# Nanobody variants against the putative ribosomal protein YlxQ

The target is YlxQ, a putative ribosomal protein from Clostridia. The binding site is mostly helical, formed by stretches near both ends of the sequence and by neighbouring loops.

Target sequence: MNDVYNLLGLAYRAGKVAWGYQAVMAALKRRKVFLLLMAGDSSPRLKRKLLTTCREYAIEGIVYGDKVTMGAALGKPPCAVVGVTDANLARLIRQHVREVGA

Starting nanobody: AVQLQASGGGFVQPGGSLRLSCAASGFISNIALMGWFRQAPGKEREFVSAIFWRSGSTYYADSVKGRFTISRDNSKNTVYLQMNSLRAEDTATYYCAAYDNGRSEDHPGKLYWGQGTQVTVSS

A model of the two together, with the target as the first chain:
Amino acid sequence: MNDVYNLLGLAYRAGKVAWGYQAVMAALKRRKVFLLLMAGDSSPRLKRKLLTTCREYAIEGIVYGDKVTMGAALGKPPCAVVGVTDANLARLIRQHVREVGA
Amino acid sequence: AVQLQASGGGFVQPGGSLRLSCAASGFISNIALMGWFRQAPGKEREFVSAIFWRSGSTYYADSVKGRFTISRDNSKNTVYLQMNSLRAEDTATYYCAAYDNGRSEDHPGKLYWGQGTQVTVSS
């Protein structure tokens, strides 16, 4: 988890993360999101809705970790969803999630 | 606090090479990674390359992969970006960055920026 959240923290401080549902939806509508990360302890309904939205926008949505840890990576309260708005940082984060999960 | 001193920018013809350097000083004990971003006029600052400080693992934006190489010298707390086969689209201000991942929730991570160095690729 350290490298995924280290990259997410870097991305956030570089202005490349939309944090929380409203910011993520706004960034999606502007086609600025390349990866959507959802906390594993988010409600099944929210996860299903966000995965459907990811399919509509042709971006990857990944369930990873939990709300508390995701918020802490950004220096924020517990957070159900973030969107990565740099294509290369999104790819690197996705790669690390797959390597840990595999 | 961490201070970053970047250097090595300049004017170069397409196909040419430049080497950027970034020396870090100050309290660097919690630096998780260092890297480079760039910003062309009218565009957002974008990720170029990073190296994880402990593991030495390196990462690149797709547009520079195979042409740029990031490296480090731990004894000097310095990262380098060797830029080969430069193209006009590489023209930008290049910013060194260092990420301190912090610890407690009331000490969030910090991203330190260097002053930037201009790279111009033009015939």

All structures and binding outcomes here are computed predictions, not measurements. Numbering is sequential along each chain and follows no antibody scheme. Each trial edits the template, the best nanobody so far, and is compared with it.

## Trial 1

Phe52Lys replaces a CDR2 ring lying against target Asp3 and Leu7. Leu111Glu replaces a CDR3 side chain touching target Leu10, Arg13 and Ala14. What is the expected effect on binding?

Result: Binding is expected to diminish greatly, and the starting design remains the template. No reliable bound arrangement emerges, so the new contacts are unknown. Burying charges where hydrophobic side chains sat is probably costly.

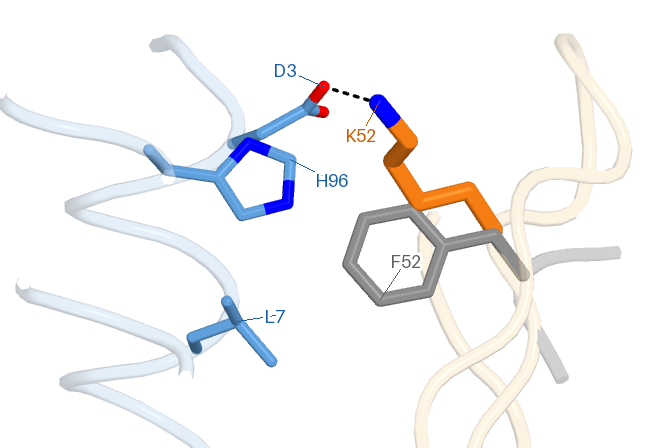
Phe52Lys near target Asp3, Leu7 and His96, with the old side chain gray, the new one orange and target residues blue. Dashes in these pictures mark polar contacts in a single prediction; the text counts only contacts that most of the models share.

## Trial 2

Gly109Leu and Leu111Val both alter CDR3. Gly109 hydrogen-bonds through its backbone to target Arg13, while Leu111 covers target Leu10, Arg13 and Ala14. Should we worry about binding?

Result: Yes, it is predicted to worsen, and the template stays. Leu109 keeps the bond and adds packing against target Ala73 and Leu74, but Val111 loses target Ala14. The shorter valine may leave a gap that outweighs those gains.

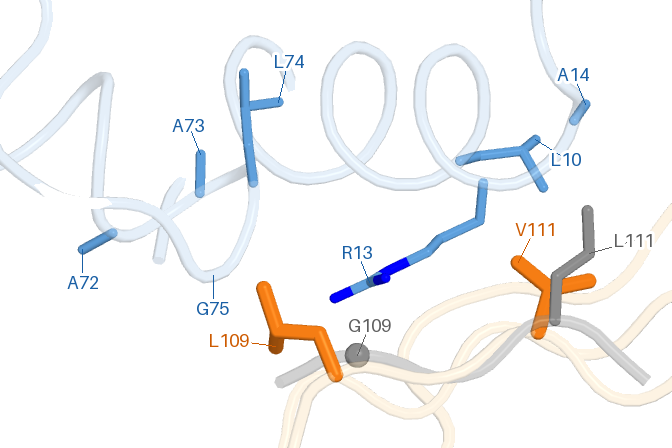
Gly109Leu and Leu111Val near target Leu10, Arg13, Ala14, Ala73 and Leu74.

## Trial 3

Tyr99Leu, Asn101Gly and Leu111Phe all fall in CDR3. Tyr99 rests on target Asn6, Gly9 and Leu10, Asn101 hydrogen-bonds to target Asn6, and Leu111 lies further along that helix. Can these edits be regarded as beneficial?

Result: No, they are predicted to be detrimental and are dropped. Leu99 and Gly101 make no lasting contact, Phe111 loses target Ala14, and Gly109's bond to target Arg13 disappears. CDR3 seems to loosen its hold on the helix.

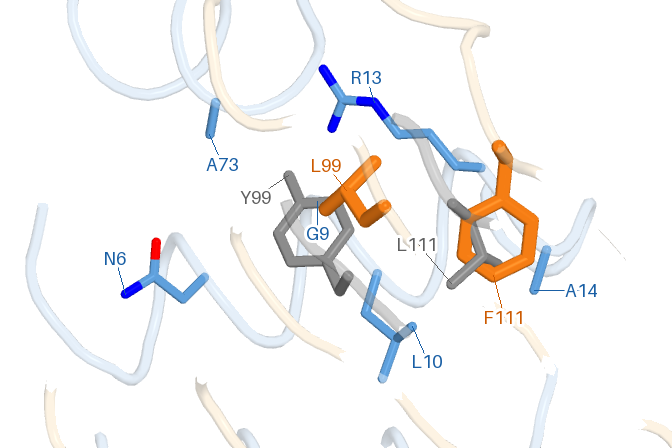
Leu111Phe and Tyr99Leu near target Asn6, Gly9, Leu10, Arg13 and Ala14.

## Trial 4

CDR3 receives Asn101Gly, Arg103Phe and Gly109Pro. Asn101 hydrogen-bonds to target Asn6 and Gly109's backbone to target Arg13, while Arg103 has no stable partner. Do the edits hurt binding?

Result: No, they are predicted to help, and all three enter the template. Pro109 keeps the bond and also packs against target Arg13. Gly101 only grazes target Asn6, and Phe103 finds no regular contact. Proline may stiffen the loop usefully, but its contribution is not isolated.

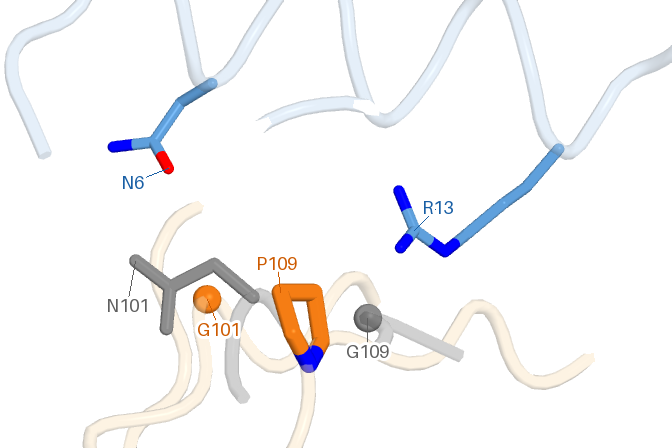
Gly109Pro and Asn101Gly near target Asn6 and Arg13.

## Trial 5

The edits are Tyr99Phe, Lys110Arg and Leu111Phe. Tyr99 now adds a hydrogen bond with target Arg13 to its packing, Lys110 in CDR3 brushes that arginine, and Leu111 covers target Leu10, Arg13 and Ala14. What effect is expected?

Result: Binding is expected to fall sharply, and the template stays. Phe99 loses the bond and target Leu10, Phe111 loses target Ala14, and Arg110 holds no contact. Both the missing hydroxyl and the bulkier ring at 111 may contribute.

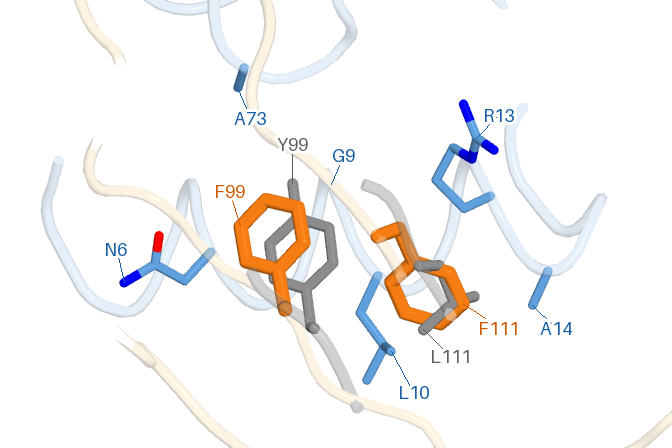
Tyr99Phe and Leu111Phe near target Asn6, Leu10, Arg13 and Ala14.

## Trial 6

Leu33Ile moves the branch point of a CDR1 side chain that touches target Leu10. Is there cause for concern?

Result: No, the edit should enhance predicted binding, and it is carried forward. Ile33 reaches target Asn6 and Leu7 as well as Leu10. Its shape apparently suits the helix better, even though Pro109 stops packing against target Arg13 and Leu111 against target Leu10.

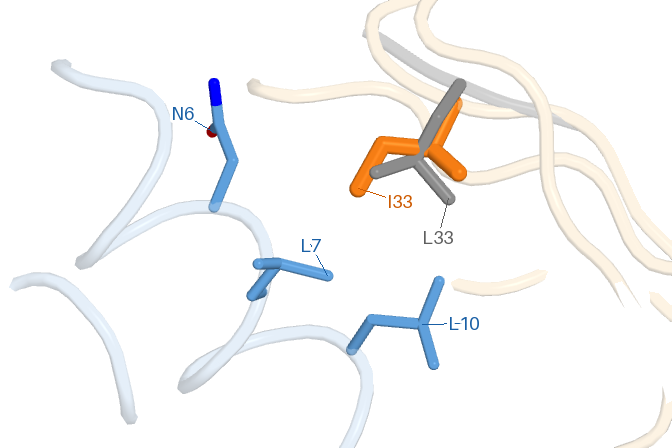
Leu33Ile near target Asn6, Leu7 and Leu10.

## Trial 7

Tyr99Asn, Pro109Gly and Lys110His surround target Arg13. Tyr99 and Pro109's backbone hydrogen-bond to it and Lys110 skims it, while Tyr99 also packs along its helix. Do these edits count as beneficial?

Result: No, they are predicted to be strongly detrimental and are discarded. Asn99 and Gly109 bond to the backbones of target Asn6 and Ala72, respectively, and His110 has no steady partner. Phe103 gains packing around target Ala72, but this probably cannot replace the tyrosine's coverage or Leu111's lost contact with target Ala14.

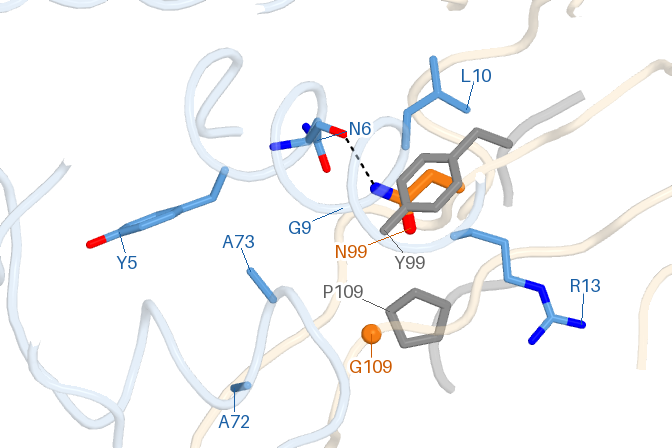
Tyr99Asn and Pro109Gly near target Asn6, Arg13 and Ala72.

## Trial 8

Phe52Leu and Tyr99Leu exchange aromatic rings for leucines. Phe52 meets target Asp3 and Leu7, and Tyr99 spans target Asn6, Gly9, Leu10 and Arg13. Does the pair hurt binding?

Result: Yes, predicted binding suffers badly, and the template stays. Leu52 retains only target Asp3, and Leu99 only target Leu10. Hydrophobic character alone seems insufficient without the rings' breadth.

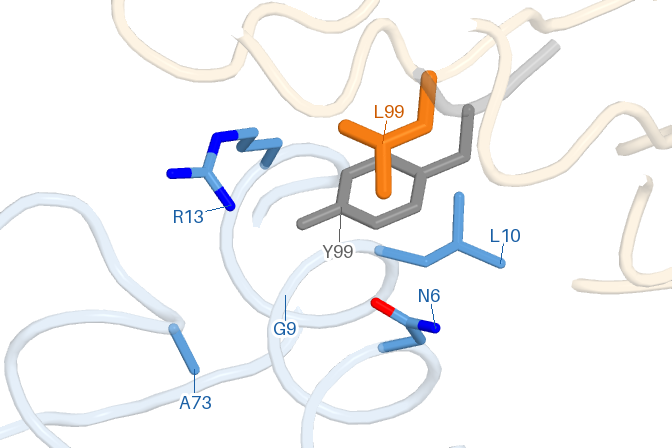
Tyr99Leu near target Asn6, Gly9, Leu10 and Arg13.

## Trial 9

Thr58Ala and Tyr59Val shrink neighbouring CDR2 residues. Thr58 has no lasting target contact, and Tyr59 leans on target Leu92. How is binding expected to respond?

Result: It is expected to improve, and both edits join the template. Val59 still meets target Leu92, while Ala58 remains unengaged. Tyr99's hydrogen bond moves from target Arg13 to the backbone of target Ala73, and Pro109 reaches target Gly75. The interface may settle differently, since the edited residues' own contacts do not explain the gain.

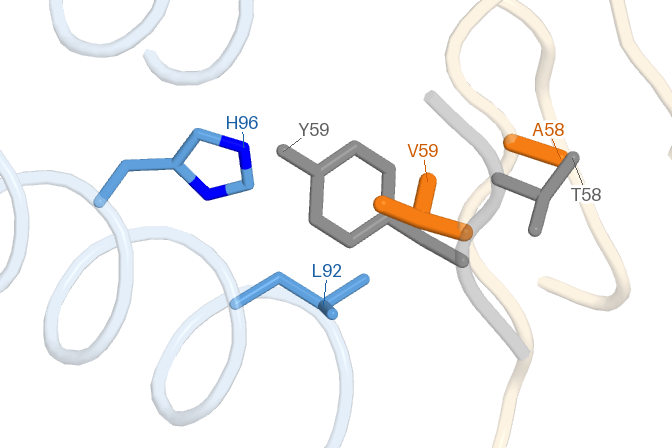
Tyr59Val and Thr58Ala near target Leu92 and His96.

## Trial 10

Phe52Arg replaces a ring now touching target Asp3, Leu7 and His96. Pro109Leu replaces the residue against target Gly75. Should we fear a loss of binding?

Result: Yes, a large loss is predicted, and neither edit is kept. Arg52 forms a salt bridge with target Asp3 and a hydrogen bond with His96, but leaves Leu7. Leu109 moves to target Ala73 and Leu74, and Tyr99 loses its hydrogen bond. The new polar contacts apparently cannot compensate.

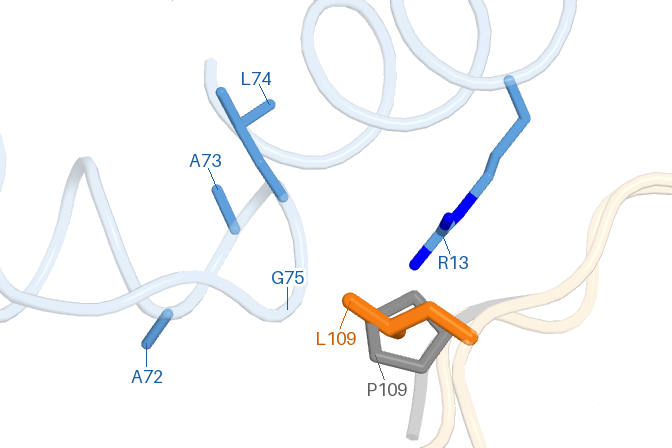
Pro109Leu near target Ala73, Leu74 and Gly75.

## Trial 11

Phe52Tyr, Val59Tyr and Tyr99Arg come together. Phe52 touches target Asp3, Leu7 and His96, and Val59 target Leu92. Tyr99 covers target Asn6, Gly9 and Leu10 and bonds to Ala73. Is the combination beneficial?

Result: No, it is predicted to be highly detrimental, and the template stays. Tyr52 hydrogen-bonds to target Asp3 and His96 but loses Leu7, and Tyr59 adds target His96. Arg99 bonds to target Asn6 but loses Leu10 and Ala73. Giving up packing on these leucines plausibly costs more than the new bonds return.

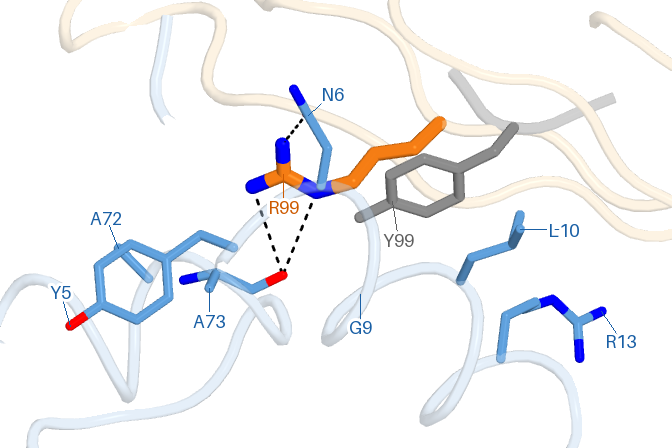
Tyr99Arg near target Asn6, Gly9, Leu10 and Ala73.

## Trial 12

Phe52Gln and Tyr99Met replace the rings over target Leu7 and Leu10 with flexible chains. Leu111Phe enlarges the residue touching target Arg13 and Ala14. Is binding harmed?

Result: Yes, modelled binding weakens, and the edits are dropped. Gln52 hydrogen-bonds to target Asp3 and Asn6, Met99 keeps target Asn6 and Gly9, and Phe111 keeps target Arg13. Their lost contacts with target Leu7, Leu10 and Ala14 suggest poorer nonpolar coverage.

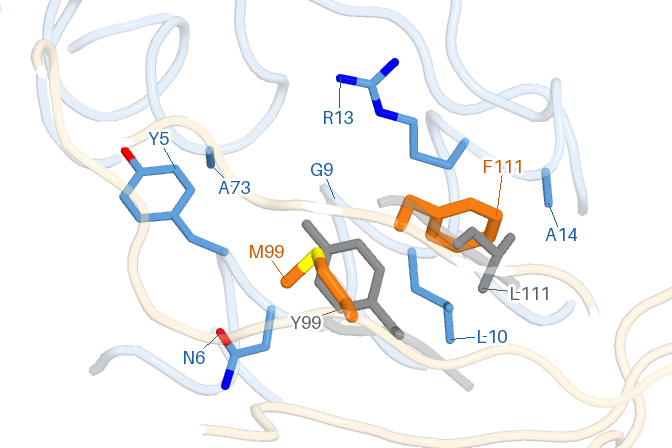
Tyr99Met and Leu111Phe near target Asn6, Gly9, Leu10, Arg13 and Ala14.

## Trial 13

Phe52Tyr, Tyr99Val and Leu111Ile alter the same positions, whose partners include target Leu7, Leu10 and Ala14, respectively. What is the expected effect?

Result: Binding is expected to diminish greatly, and the template stays. The nanobody shifts on the target. Tyr52 bonds to target His96 but loses Leu7, Val99 keeps only target Asn6 and Leu10, and Ile111 slides from target Ala14 toward Gly9 and Leu10. Ile33 also loses target Leu10, suggesting a disturbed fit along the helix.

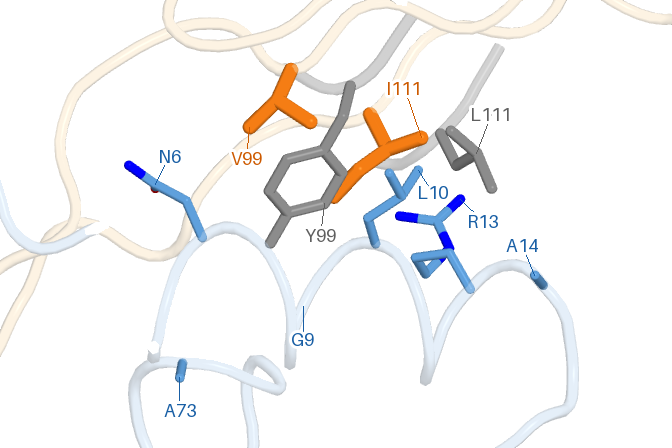
Tyr99Val and Leu111Ile near target Asn6, Gly9, Leu10, Arg13 and Ala14.

## Trial 14

Ala32Phe enlarges a CDR1 residue that lightly brushes target Asn6. Need we worry about binding?

Result: Yes, it is predicted to worsen, so alanine stays. Phe32 still only grazes target Asn6, and Tyr99 loses its bond to the backbone of target Ala73. The ring may disturb its surroundings without adding useful packing.

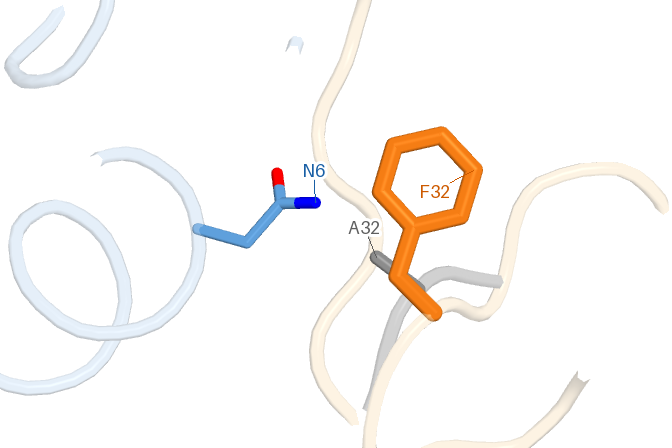
Ala32Phe near target Asn6.

## Trial 15

Asn30Ser shortens a polar CDR1 residue with no persistent target contact. Can it be considered beneficial?

Result: No, it is predicted to be inconsequential, and the template stays. Ser30 is likewise unengaged, which probably explains why the exchange matters so little.

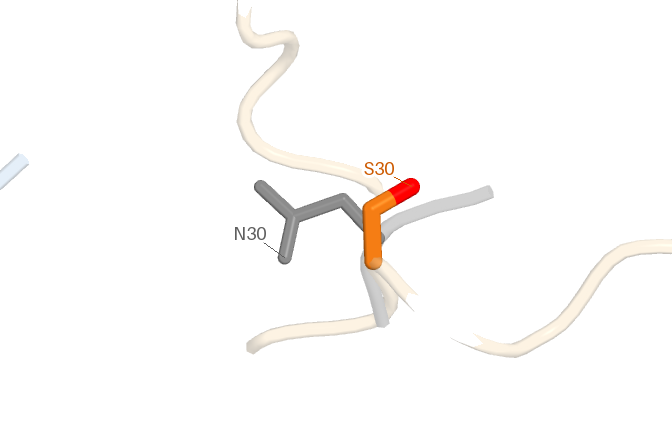
Asn30Ser, with no target residue close enough to be drawn.

## Trial 16

Gly101Ala adds a methyl group where CDR3 skims target Asn6. Leu111Gln puts an amide where leucine meets target Arg13 and Ala14. Do these edits hurt binding?

Result: Yes, they are predicted to hurt, and neither is kept. Ala101 stays at the margin. Gln111 touches target Leu10 and Arg13 and bonds to Leu10's backbone, but loses Ala14, while Pro109 leaves target Gly75. A polar group may suit this patch poorly.

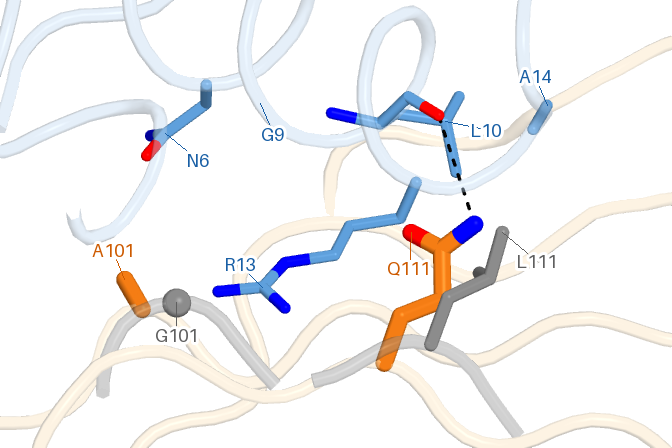
Leu111Gln and Gly101Ala near target Asn6, Leu10, Arg13 and Ala14.

## Trial 17

Gly101Ala now comes alone, replacing the glycine that grazes target Asn6. What change in binding is expected?

Result: Essentially none is expected, and the template stays. Ala101 makes the same glancing contact. This points to Leu111Gln as the source of the loss in trial 16.

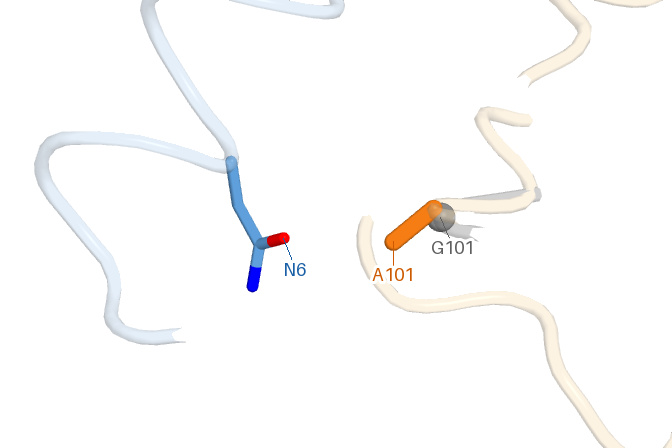
Gly101Ala near target Asn6.

## Trial 18

Ala32Leu and Gly101Ser change residues that skim target Asn6. Tyr99Trp enlarges the ring that covers target Asn6, Gly9 and Leu10 and bonds to Ala73. Should this concern us?

Result: Yes, binding is predicted to worsen greatly, and the edits are dropped. Leu32 packs against target Asn6, while Ser101 holds no contact. Trp99 bonds to the backbone of target Asn6 and reaches Arg13, but loses Leu10 and Ala73. Pro109 also leaves target Gly75. The larger ring probably cannot sit as tyrosine does, though added bulk at 32 may contribute.

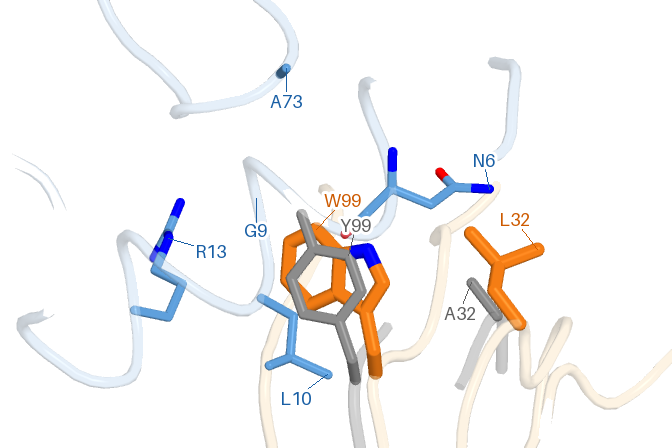
Tyr99Trp and Ala32Leu near target Asn6, Leu10, Arg13 and Ala73.

## What this target wants from a binder

The best design comes from trial 9 and carries Leu33Ile, Thr58Ala, Tyr59Val, Asn101Gly, Arg103Phe and Gly109Pro. Its predicted binding is far better than the starting design's, and its interface is modelled with confidence.

Final nanobody: AVQLQASGGGFVQPGGSLRLSCAASGFISNIAIMGWFRQAPGKEREFVSAIFWRSGSAVYADSVKGRFTISRDNSKNTVYLQMNSLRAEDTATYYCAAYDGGFSEDHPPKLYWGQGTQVTVSS

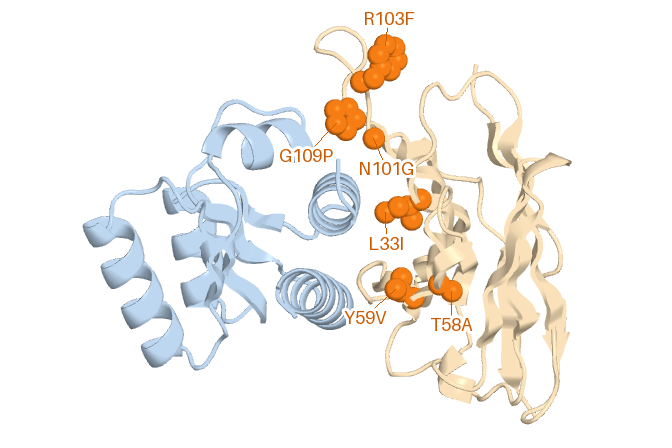
The whole final complex, with the target pale blue, the binder pale orange and side chains that differ from the start as orange spheres.

The predictions favor close nonpolar coverage of target Leu7, Leu10 and Ala14. The binder supplies this with isoleucine at 33, phenylalanine at 52, leucine at 111 and tyrosine at 99, which also hydrogen-bonds to the backbone of target Ala73. Ile33 is the only gain shown by a single edit. Every variant replacing Phe52, Tyr99 or Leu111 fares worse, though each carries other edits too. Proline at 109 and valine at 59 are favored only as parts of combinations.

Around this core, binder Phe37 and Trp113 cover target Ala14, and binder Phe47 meets target Leu89 and Leu92. Binder Glu44 and Asp62 form salt bridges with target Lys16 and Arg91, respectively. These framework contacts appear in the model, but no trial tests them.

Small exchanges at binder positions 30 and 101 appear tolerated. The predictions disfavor a bulky ring at 32, charged or reshaped side chains at 52, 99 and 111, and polar contacts gained at the expense of packing along the target's first helix.